User: How does this starting nanobody sit on its target, a peroxiredoxin from Acetobacteraceae?

Target: MEKHLFLSLSDDSWQRAHYAFVVAAGALSIGRSVTLFAGGQSVKALAKDWSGLSGYIPDAELALKKVAGFKELRDAVIDLGGELMACQAGVAMTDLLPEMLEREVSIRGVVTFLEKSQNHQIFSL

Starting nanobody: DVQLVESGGGLVQPGGSLRLSCAASGRTFSIKIMGWFRQAPGKEREFIGAIGWSRQTTYYALSEKGRFTISRDNSKNTLYLQMNSLRPEDTAVYYCAALPRAGIFRPERYDYWGQGTLVTVSS

Co-folded model of the target and the binder:
């Protein structure tokens, strides 16, 4: 079995979130399971409307440059069975309602993420 | 379990088009990805492309030059492969397959396979 990839995000950077989805989709494509935990302001990367991320680039602009869009990559992660976790405290901090998150996103505490990632490396972006 | 049945194969001239269908039945709720593979005589099974069941994200092998399009009809649990500008080297048995988890490019990760439909491209 391929080694499970654990990713963590903590700030509101569009660029870091976009690349986290690049890595996650890539890993899933080659057969690695993926769990991504978005803490703090990074929970906005898991919202249906992610335009509030710092340094936001619209997907239409990326399409002109033939770069994979944010929604496209996130949808790939979801389709391939990646686990997306939003930090409970981060959701509260950003005033996001649960229905504002993508429906596949689970709201969990960091302890749940740490328990699941036990004996694995966590890649923080 | 899940049953997959391909149809639409046949003989076609170079430059022609074909649309393959794959009807899925049974416990289709366990499917995450549906994919198309092909196997030419004497060669290994080759990934063509796939589509996600939930969000319908499409994935194509890098060797594809935009001649093939994958789509699906959720109401009919049917996967499609539209093949345009066909060439003799596209001659193969085409397989529909279903993936319950990760490993989209790897045939051994697919749990369910159709019996295949033959496509022959010749003058």
């Amino acid at each position: 079995m391929e080694k499970h990839l654990f990713l963590s995000l903590s700030d509101d950077s569009w660029q870091r979130a976009h690349y986290a989805f690049v890595v996650a989709a890539g890993a899933l494509s080659i057969g690695r399971s993926v769990t991504l935990f978005a803490g703090g302001q990074s929970v906005k990367a898991l919202a249906k409307d992610w335009s509030g991320l710092s340094g936001y680039i619209p997907d239409a602009e990326l399409a002109l440059k033939k770069v994979a869009g944010f929604k496209e990559l996130r949808d790939a992660v979801i389709d391939l069975g990646g686990e997306l976790m939003a930090c409970q405290a981060g959701v509260a901090m950003t005033d996001l309602l649960p229905e504002m998150l993508e429906r596949e996103v689970s709201i969990r505490g960091v302890v749940t993420f740490l328990e699941k990632s036990q004996n694995h490396q966590i890649f923080s972006l | 379990d899940v049953q997959l049945v391909e149809s639409g194969g046949g003989l076609v001239q170079p430059g022609g088009s074909l649309r393959l269908s794959c009807a899925a039945s049974g416990r289709t709720f366990s499917i995450k990805i549906m994919g198309w593979f092909r196997q030419a005589p004497g060669k290994e099974r080759e990934f063509i492309g796939a589509i996600g069941w939930s969000r319908q994200t499409t994935y194509y092998a890098l060797s594809e030059k935009g001649r093939f399009t994958i789509s699906r009809d959720n109401s009919k649990n049917t996967l499609y492969l539209q093949m345009n500008s066909l060439r003799p080297e596209d001659t193969a048995v085409y397989y529909c397959a279903a993936l319950p988890r990760a490993g989209i490019f790897r045939p051994e990760r697919y749990d369910y396979w159709g019996q295949g439909t033959l496509v022959t491209v010749s003058s």

Model: With each chain numbered sequentially, the binder's CDR2 backbone hydrogen-bonds to target Asp79, while its Arg55 forms salt bridges with target Asp75, Glu102 and Glu104. CDR1 rests against target Asp79 and Leu80. CDR3 covers target Leu28, Ser29 and Gly31, and its arginines pair with target Glu2. All structures and outcomes here are computed, not measured, and may be mistaken.

User: What comes of changing the binder's serine 54 to lysine, threonine 57 to serine and alanine 102 to proline?

Model: This candidate outperforms the start in silico and becomes the working design. In CDR2, both positions keep their hydrogen bonds to target Asp79, and Ser57 adds contact with target Ala76, whose backbone now bonds to binder Tyr59. Pro102 lies against target Leu28 and Gly31, like the alanine, and may stiffen CDR3. The individual contributions cannot be separated.

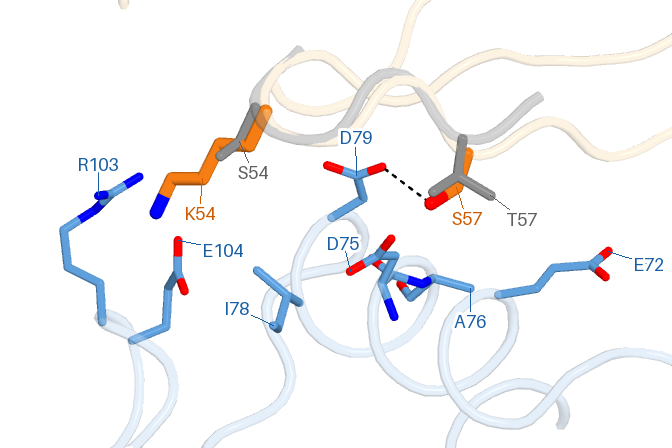
Serine 54 to lysine and threonine 57 to serine near target Ala76 and Asp79, with old side chains gray, new ones orange and target residues blue. The close-ups each come from a single predicted structure, whose polar contacts are dashed; only those that persist from model to model count as bonds in the text.

User: And lysine 32 to isoleucine with leucine 99 to threonine?

Model: The modelled interaction gets stronger, so both carry forward. CDR1's lysine only grazes target Asp79, whereas isoleucine settles against target Leu80, a plausible hydrophobic gain, although the new Ala76 contacts disappear. CDR3 position 99 has no lasting target contact either way, but could act indirectly.

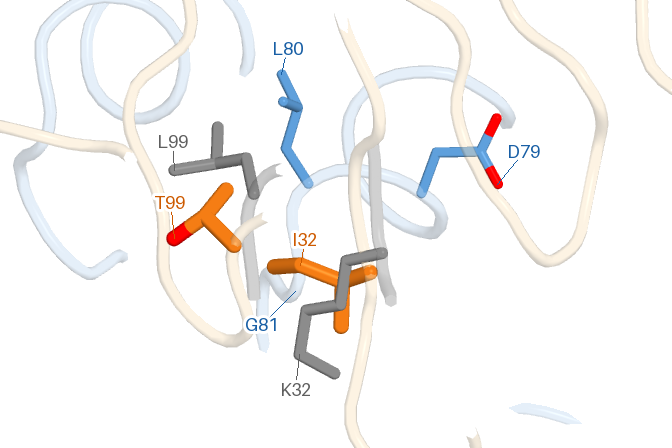
Lysine 32 to isoleucine and leucine 99 to threonine, with target Asp79 and Leu80.

User: What about isoleucine 32 to arginine and glycine 103 to aspartate?

Model: The pair is predicted to destabilize the complex and is dropped. Binder positions 32 and 33 lose their packing against target Leu80. In CDR3, Asp103 meets target Ile30 and Gly31 but lacks glycine's backbone hydrogen bond to target Leu28. Either loss could be responsible.

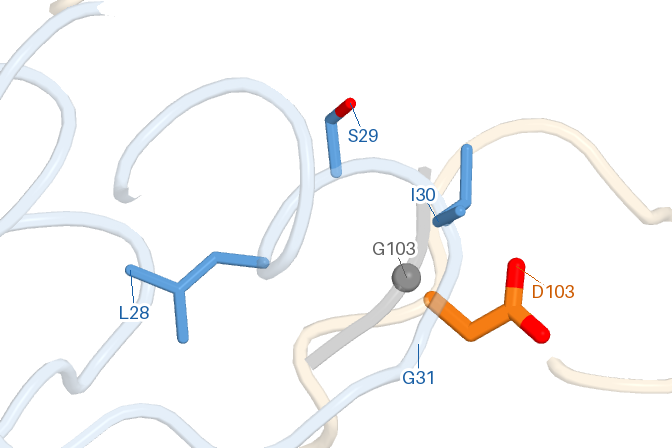
Glycine 103 to aspartate beside target Leu28 through Gly31.

User: How do tryptophan 53 to leucine and glutamine 56 to glycine fare?

Model: They are predicted to stabilize the complex and join the working design. In CDR2, position 53 still only brushes target Asp79, and Gly56 keeps the backbone bond to it, which needs no side chain. Binder Tyr59 loses contact with target Ala76. The contacts do not explain the gain.

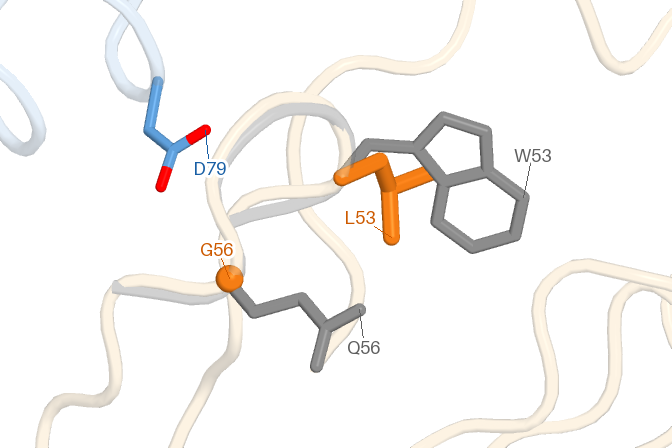
Tryptophan 53 to leucine and glutamine 56 to glycine near target Asp79.

User: And isoleucine 32 to phenylalanine with arginine 55 to histidine?

Model: This candidate underperforms by a wide margin in silico and is set aside. It yields no reliable pose, so its contacts are unknown. Histidine, shorter and mostly neutral, probably cannot replace arginine's salt bridges to target Asp75, Glu102 and Glu104, and phenylalanine might crowd target Leu80.

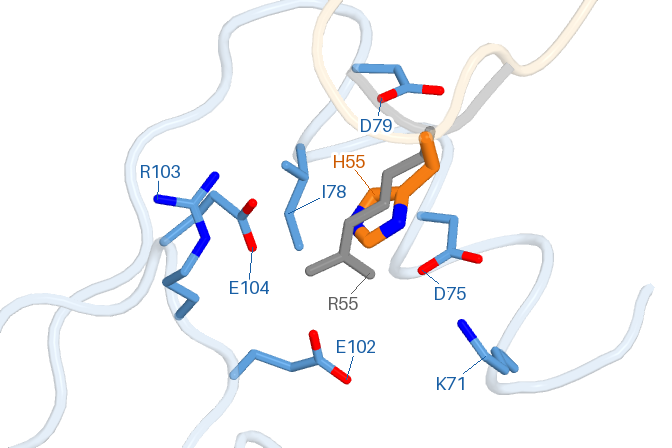
Arginine 55 to histidine, with target Asp75, Glu102 and Glu104.

User: What does arginine 109 to lysine do?

Model: The modelled interaction is about the same, so arginine stays. Lysine preserves this CDR3 position's salt bridge to target Glu2 but not its packing on target Gly31, while binder Ser57 picks up target Ala76. Positive charge may be enough here.

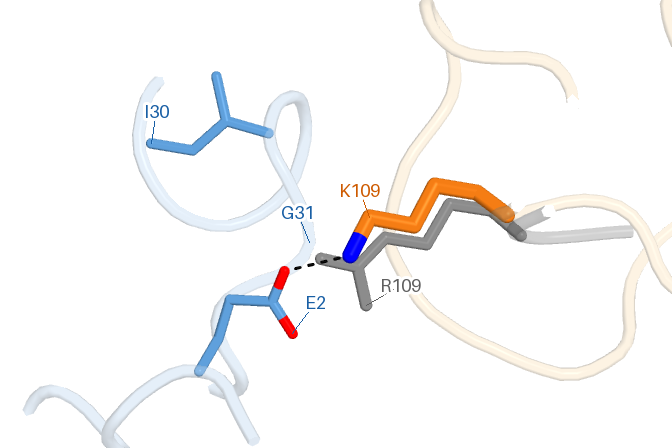
Arginine 109 to lysine near target Glu2 and Gly31.

User: And isoleucine 33 to leucine?

Model: This substitution is predicted to stabilize the complex and is kept. Both side chains rest on target Leu80 from CDR1. Elsewhere, binder Tyr59 loses its packing on that leucine, and binder Phe105 on target Ser29. Leucine's different branching may fit better, though the contacts alone do not show why.

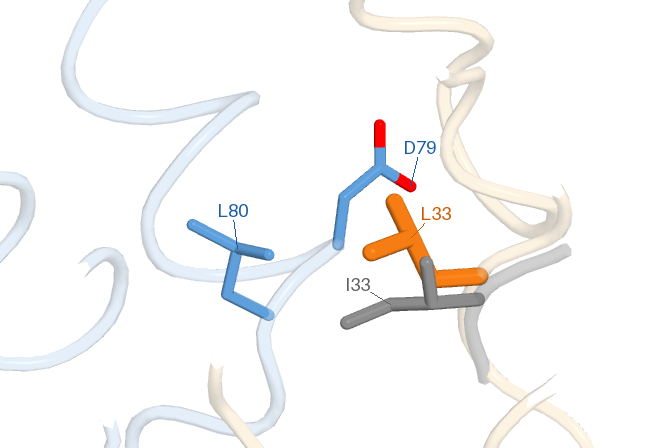
Isoleucine 33 to leucine beside target Asp79 and Leu80.

User: What about glycine 52 to tyrosine and proline 102 to valine?

Model: The modelled interaction gets much weaker, and neither is retained. The candidate cannot be placed on the target with confidence. Binder Gly52 lies at the edge of target Asp79, where a bulky ring could disrupt CDR2's hydrogen bonds. Valine might also lose proline's fit against target Leu28, Gly31 and Arg32.

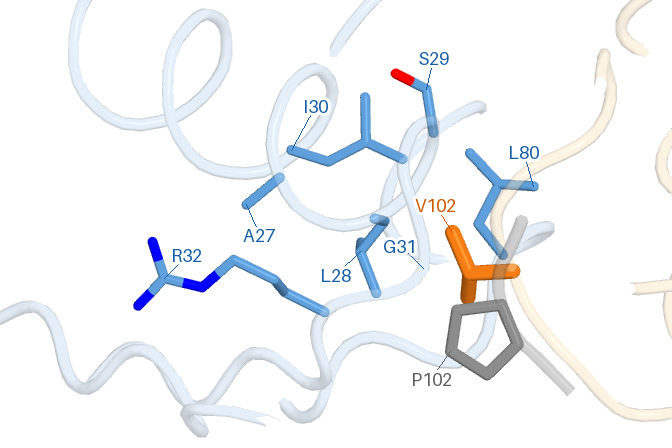
Proline 102 to valine, laid onto the working design's pose near target Leu28, Gly31 and Arg32.

User: How does arginine 109 to lysine fare with binder Leu33 in place?

Model: It comes out roughly level in silico, leaving the working design unchanged. The salt bridge to target Glu2 survives, and arginine's hydrogen bond to the target Gly31 backbone goes at little apparent cost.

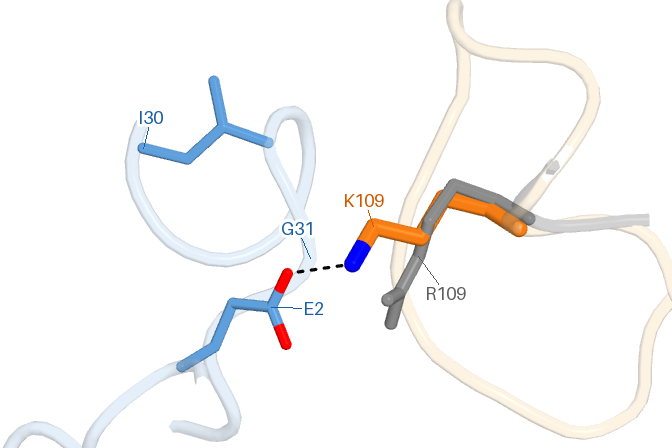
Arginine 109 to lysine, with target Glu2, Ile30 and Gly31.

User: And proline 102 to asparagine?

Model: Asparagine underperforms in silico, so proline stays. It keeps contact with target Leu28 and Gly31, reaches target Leu80, and trades packing on target Arg32 for a hydrogen bond to its backbone. That bond may not repay burying a polar amide and losing proline's rigidity.

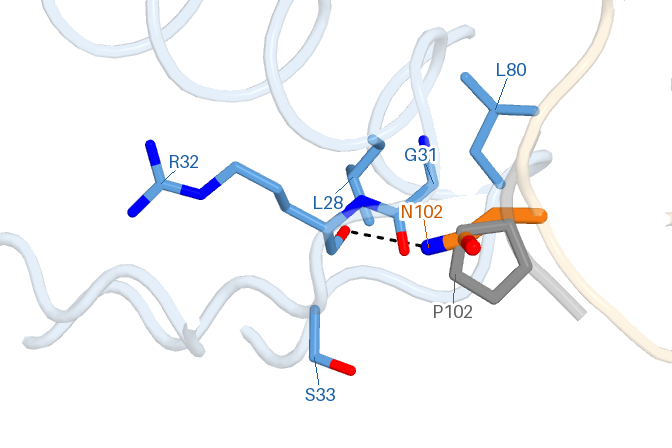
Proline 102 to asparagine among target Leu28, Arg32 and Leu80.

User: What follows from arginine 106 to leucine with arginine 109 to lysine?

Model: Predicted stability is essentially unchanged, and neither is adopted. CDR3's Arg106 by now only skims target Ile30, and leucine makes no persistent contact, so there seems little to lose. Lys109 maintains the pairing with target Glu2.

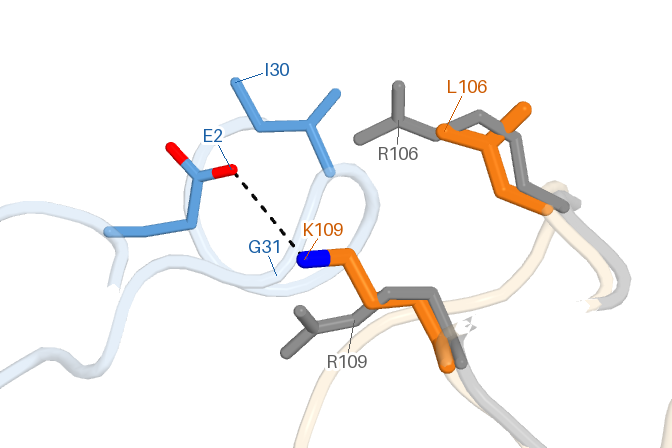
Arginine 106 to leucine and arginine 109 to lysine, with target Glu2 and Ile30.

User: And isoleucine 104 to leucine with phenylalanine 105 to asparagine?

Model: The modelled interaction gets weaker, so both are dropped. In CDR3, Leu104 keeps the backbone bond and packing with target Ser29 but loses target Leu80. Position 105 remains marginal to Ser29. Reduced hydrophobic cover may outweigh new contacts elsewhere with target Ile78 and Ile30.

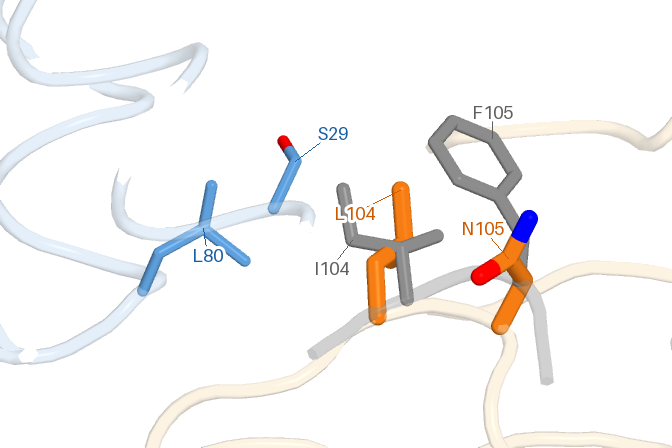
Isoleucine 104 to leucine and phenylalanine 105 to asparagine near target Ser29 and Leu80.

User: What about serine 57 to aspartate and phenylalanine 105 to histidine?

Model: They are predicted to destabilize the complex greatly and are discarded. Asp57 brings negative charge close to target Asp75 and Asp79. Serine's side-chain hydrogen bond to Asp79 disappears, as does binder Gly56's backbone bond. His105, like phenylalanine, hardly meets target Ser29, so repulsion is the likelier cause, though it is not isolated.

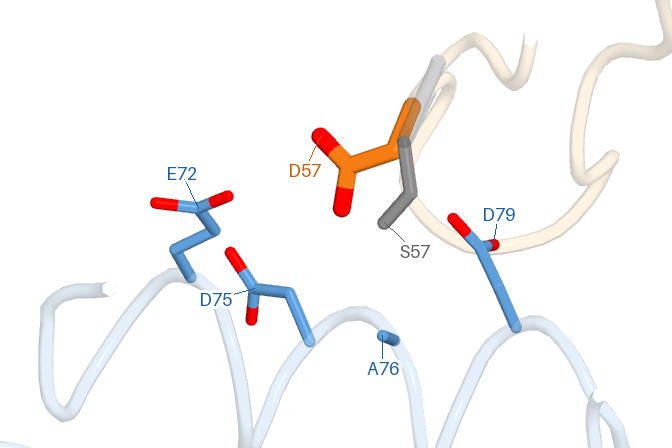
Serine 57 to aspartate beside target Asp75 and Asp79.

User: And isoleucine 31 to valine with arginine 109 to lysine?

Model: This candidate roughly ties in silico, and the working design stands. CDR1 position 31 has no consistent target contact with either side chain, and Lys109 again pairs with target Glu2.

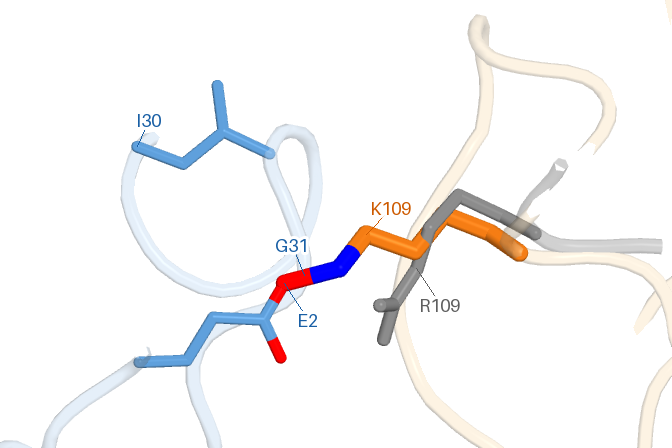
Arginine 109 to lysine beside target Glu2.

User: How do leucine 53 to tyrosine and arginine 106 to tryptophan fare?

Model: They underperform in silico and are left out. Tyr53 stays peripheral to target Asp79, while Trp106 turns a glancing contact with target Ile30 into packing. These contacts leave the decline unexplained.

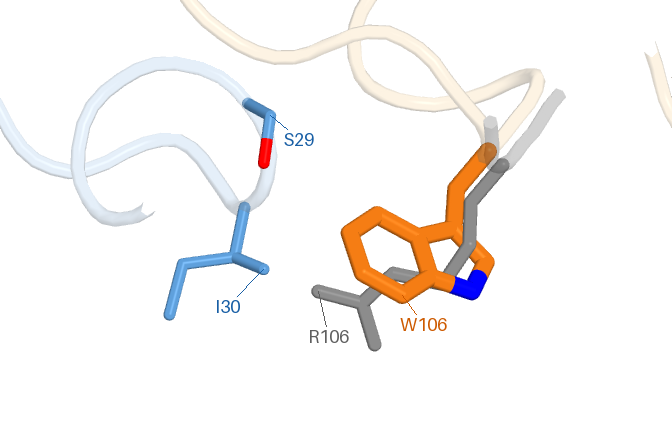
Arginine 106 to tryptophan near target Ser29 and Ile30.

User: And proline 102 to histidine with arginine 109 to glutamine?

Model: The modelled interaction gets weaker, and neither carries forward. His102 keeps proline's contacts and extends them, hydrogen-bonding to target Ser33 and the target Leu80 backbone. Neutral Gln109 loses the salt bridge to target Glu2 and the bond to target Gly31. The missing charge, a looser loop or both could account for the result.

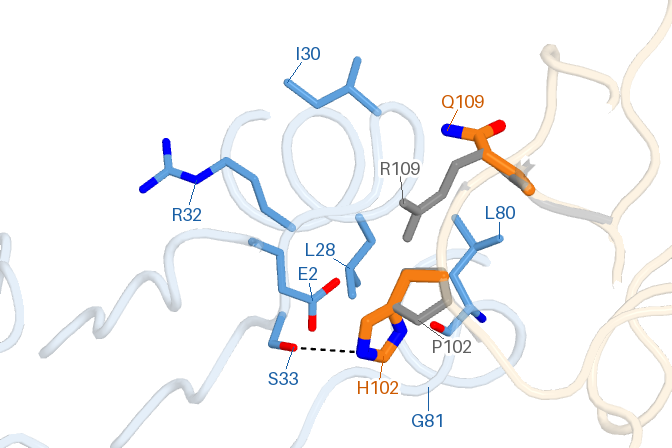
Proline 102 to histidine and arginine 109 to glutamine, with target Glu2, Ser33 and Leu80.

User: Which design is best overall?

Model: The working design, which far outperforms the start in silico and has a confidently predicted interface. It carries the substituted residues Ile32, Leu33, Leu53, Lys54, Gly56, Ser57, Thr99 and Pro102.

Final nanobody: DVQLVESGGGLVQPGGSLRLSCAASGRTFSIILMGWFRQAPGKEREFIGAIGLKRGSTYYALSEKGRFTISRDNSKNTLYLQMNSLRPEDTAVYYCAATPRPGIFRPERYDYWGQGTLVTVSS

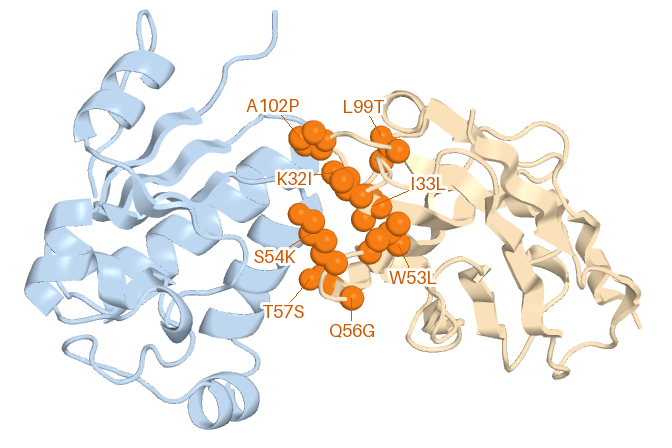
The whole final complex, with the target pale blue, the binder pale orange and side chains that differ from the start as orange spheres.

User: What does this target want from a binder?

Model: The predictions favor a CDR2 whose backbone at positions 54 to 57 holds target Asp79, with a small hydroxyl side chain at 57 and Arg55 reaching the surrounding acidic residues. They favor aliphatic side chains at binder positions 32, 33 and 104 around target Leu80. In CDR3, they favor Pro102, backbone bonds from Gly103 and Ile104 to target Leu28 and Ser29, and either arginine or lysine at 109 facing target Glu2.

They disfavor replacing binder Pro102, even when that adds hydrogen bonds. On the less certain evidence of paired substitutions, they also disfavor aspartate at binder positions 57 and 103, bulk at 52, and loss of positive charge at 55 or 109.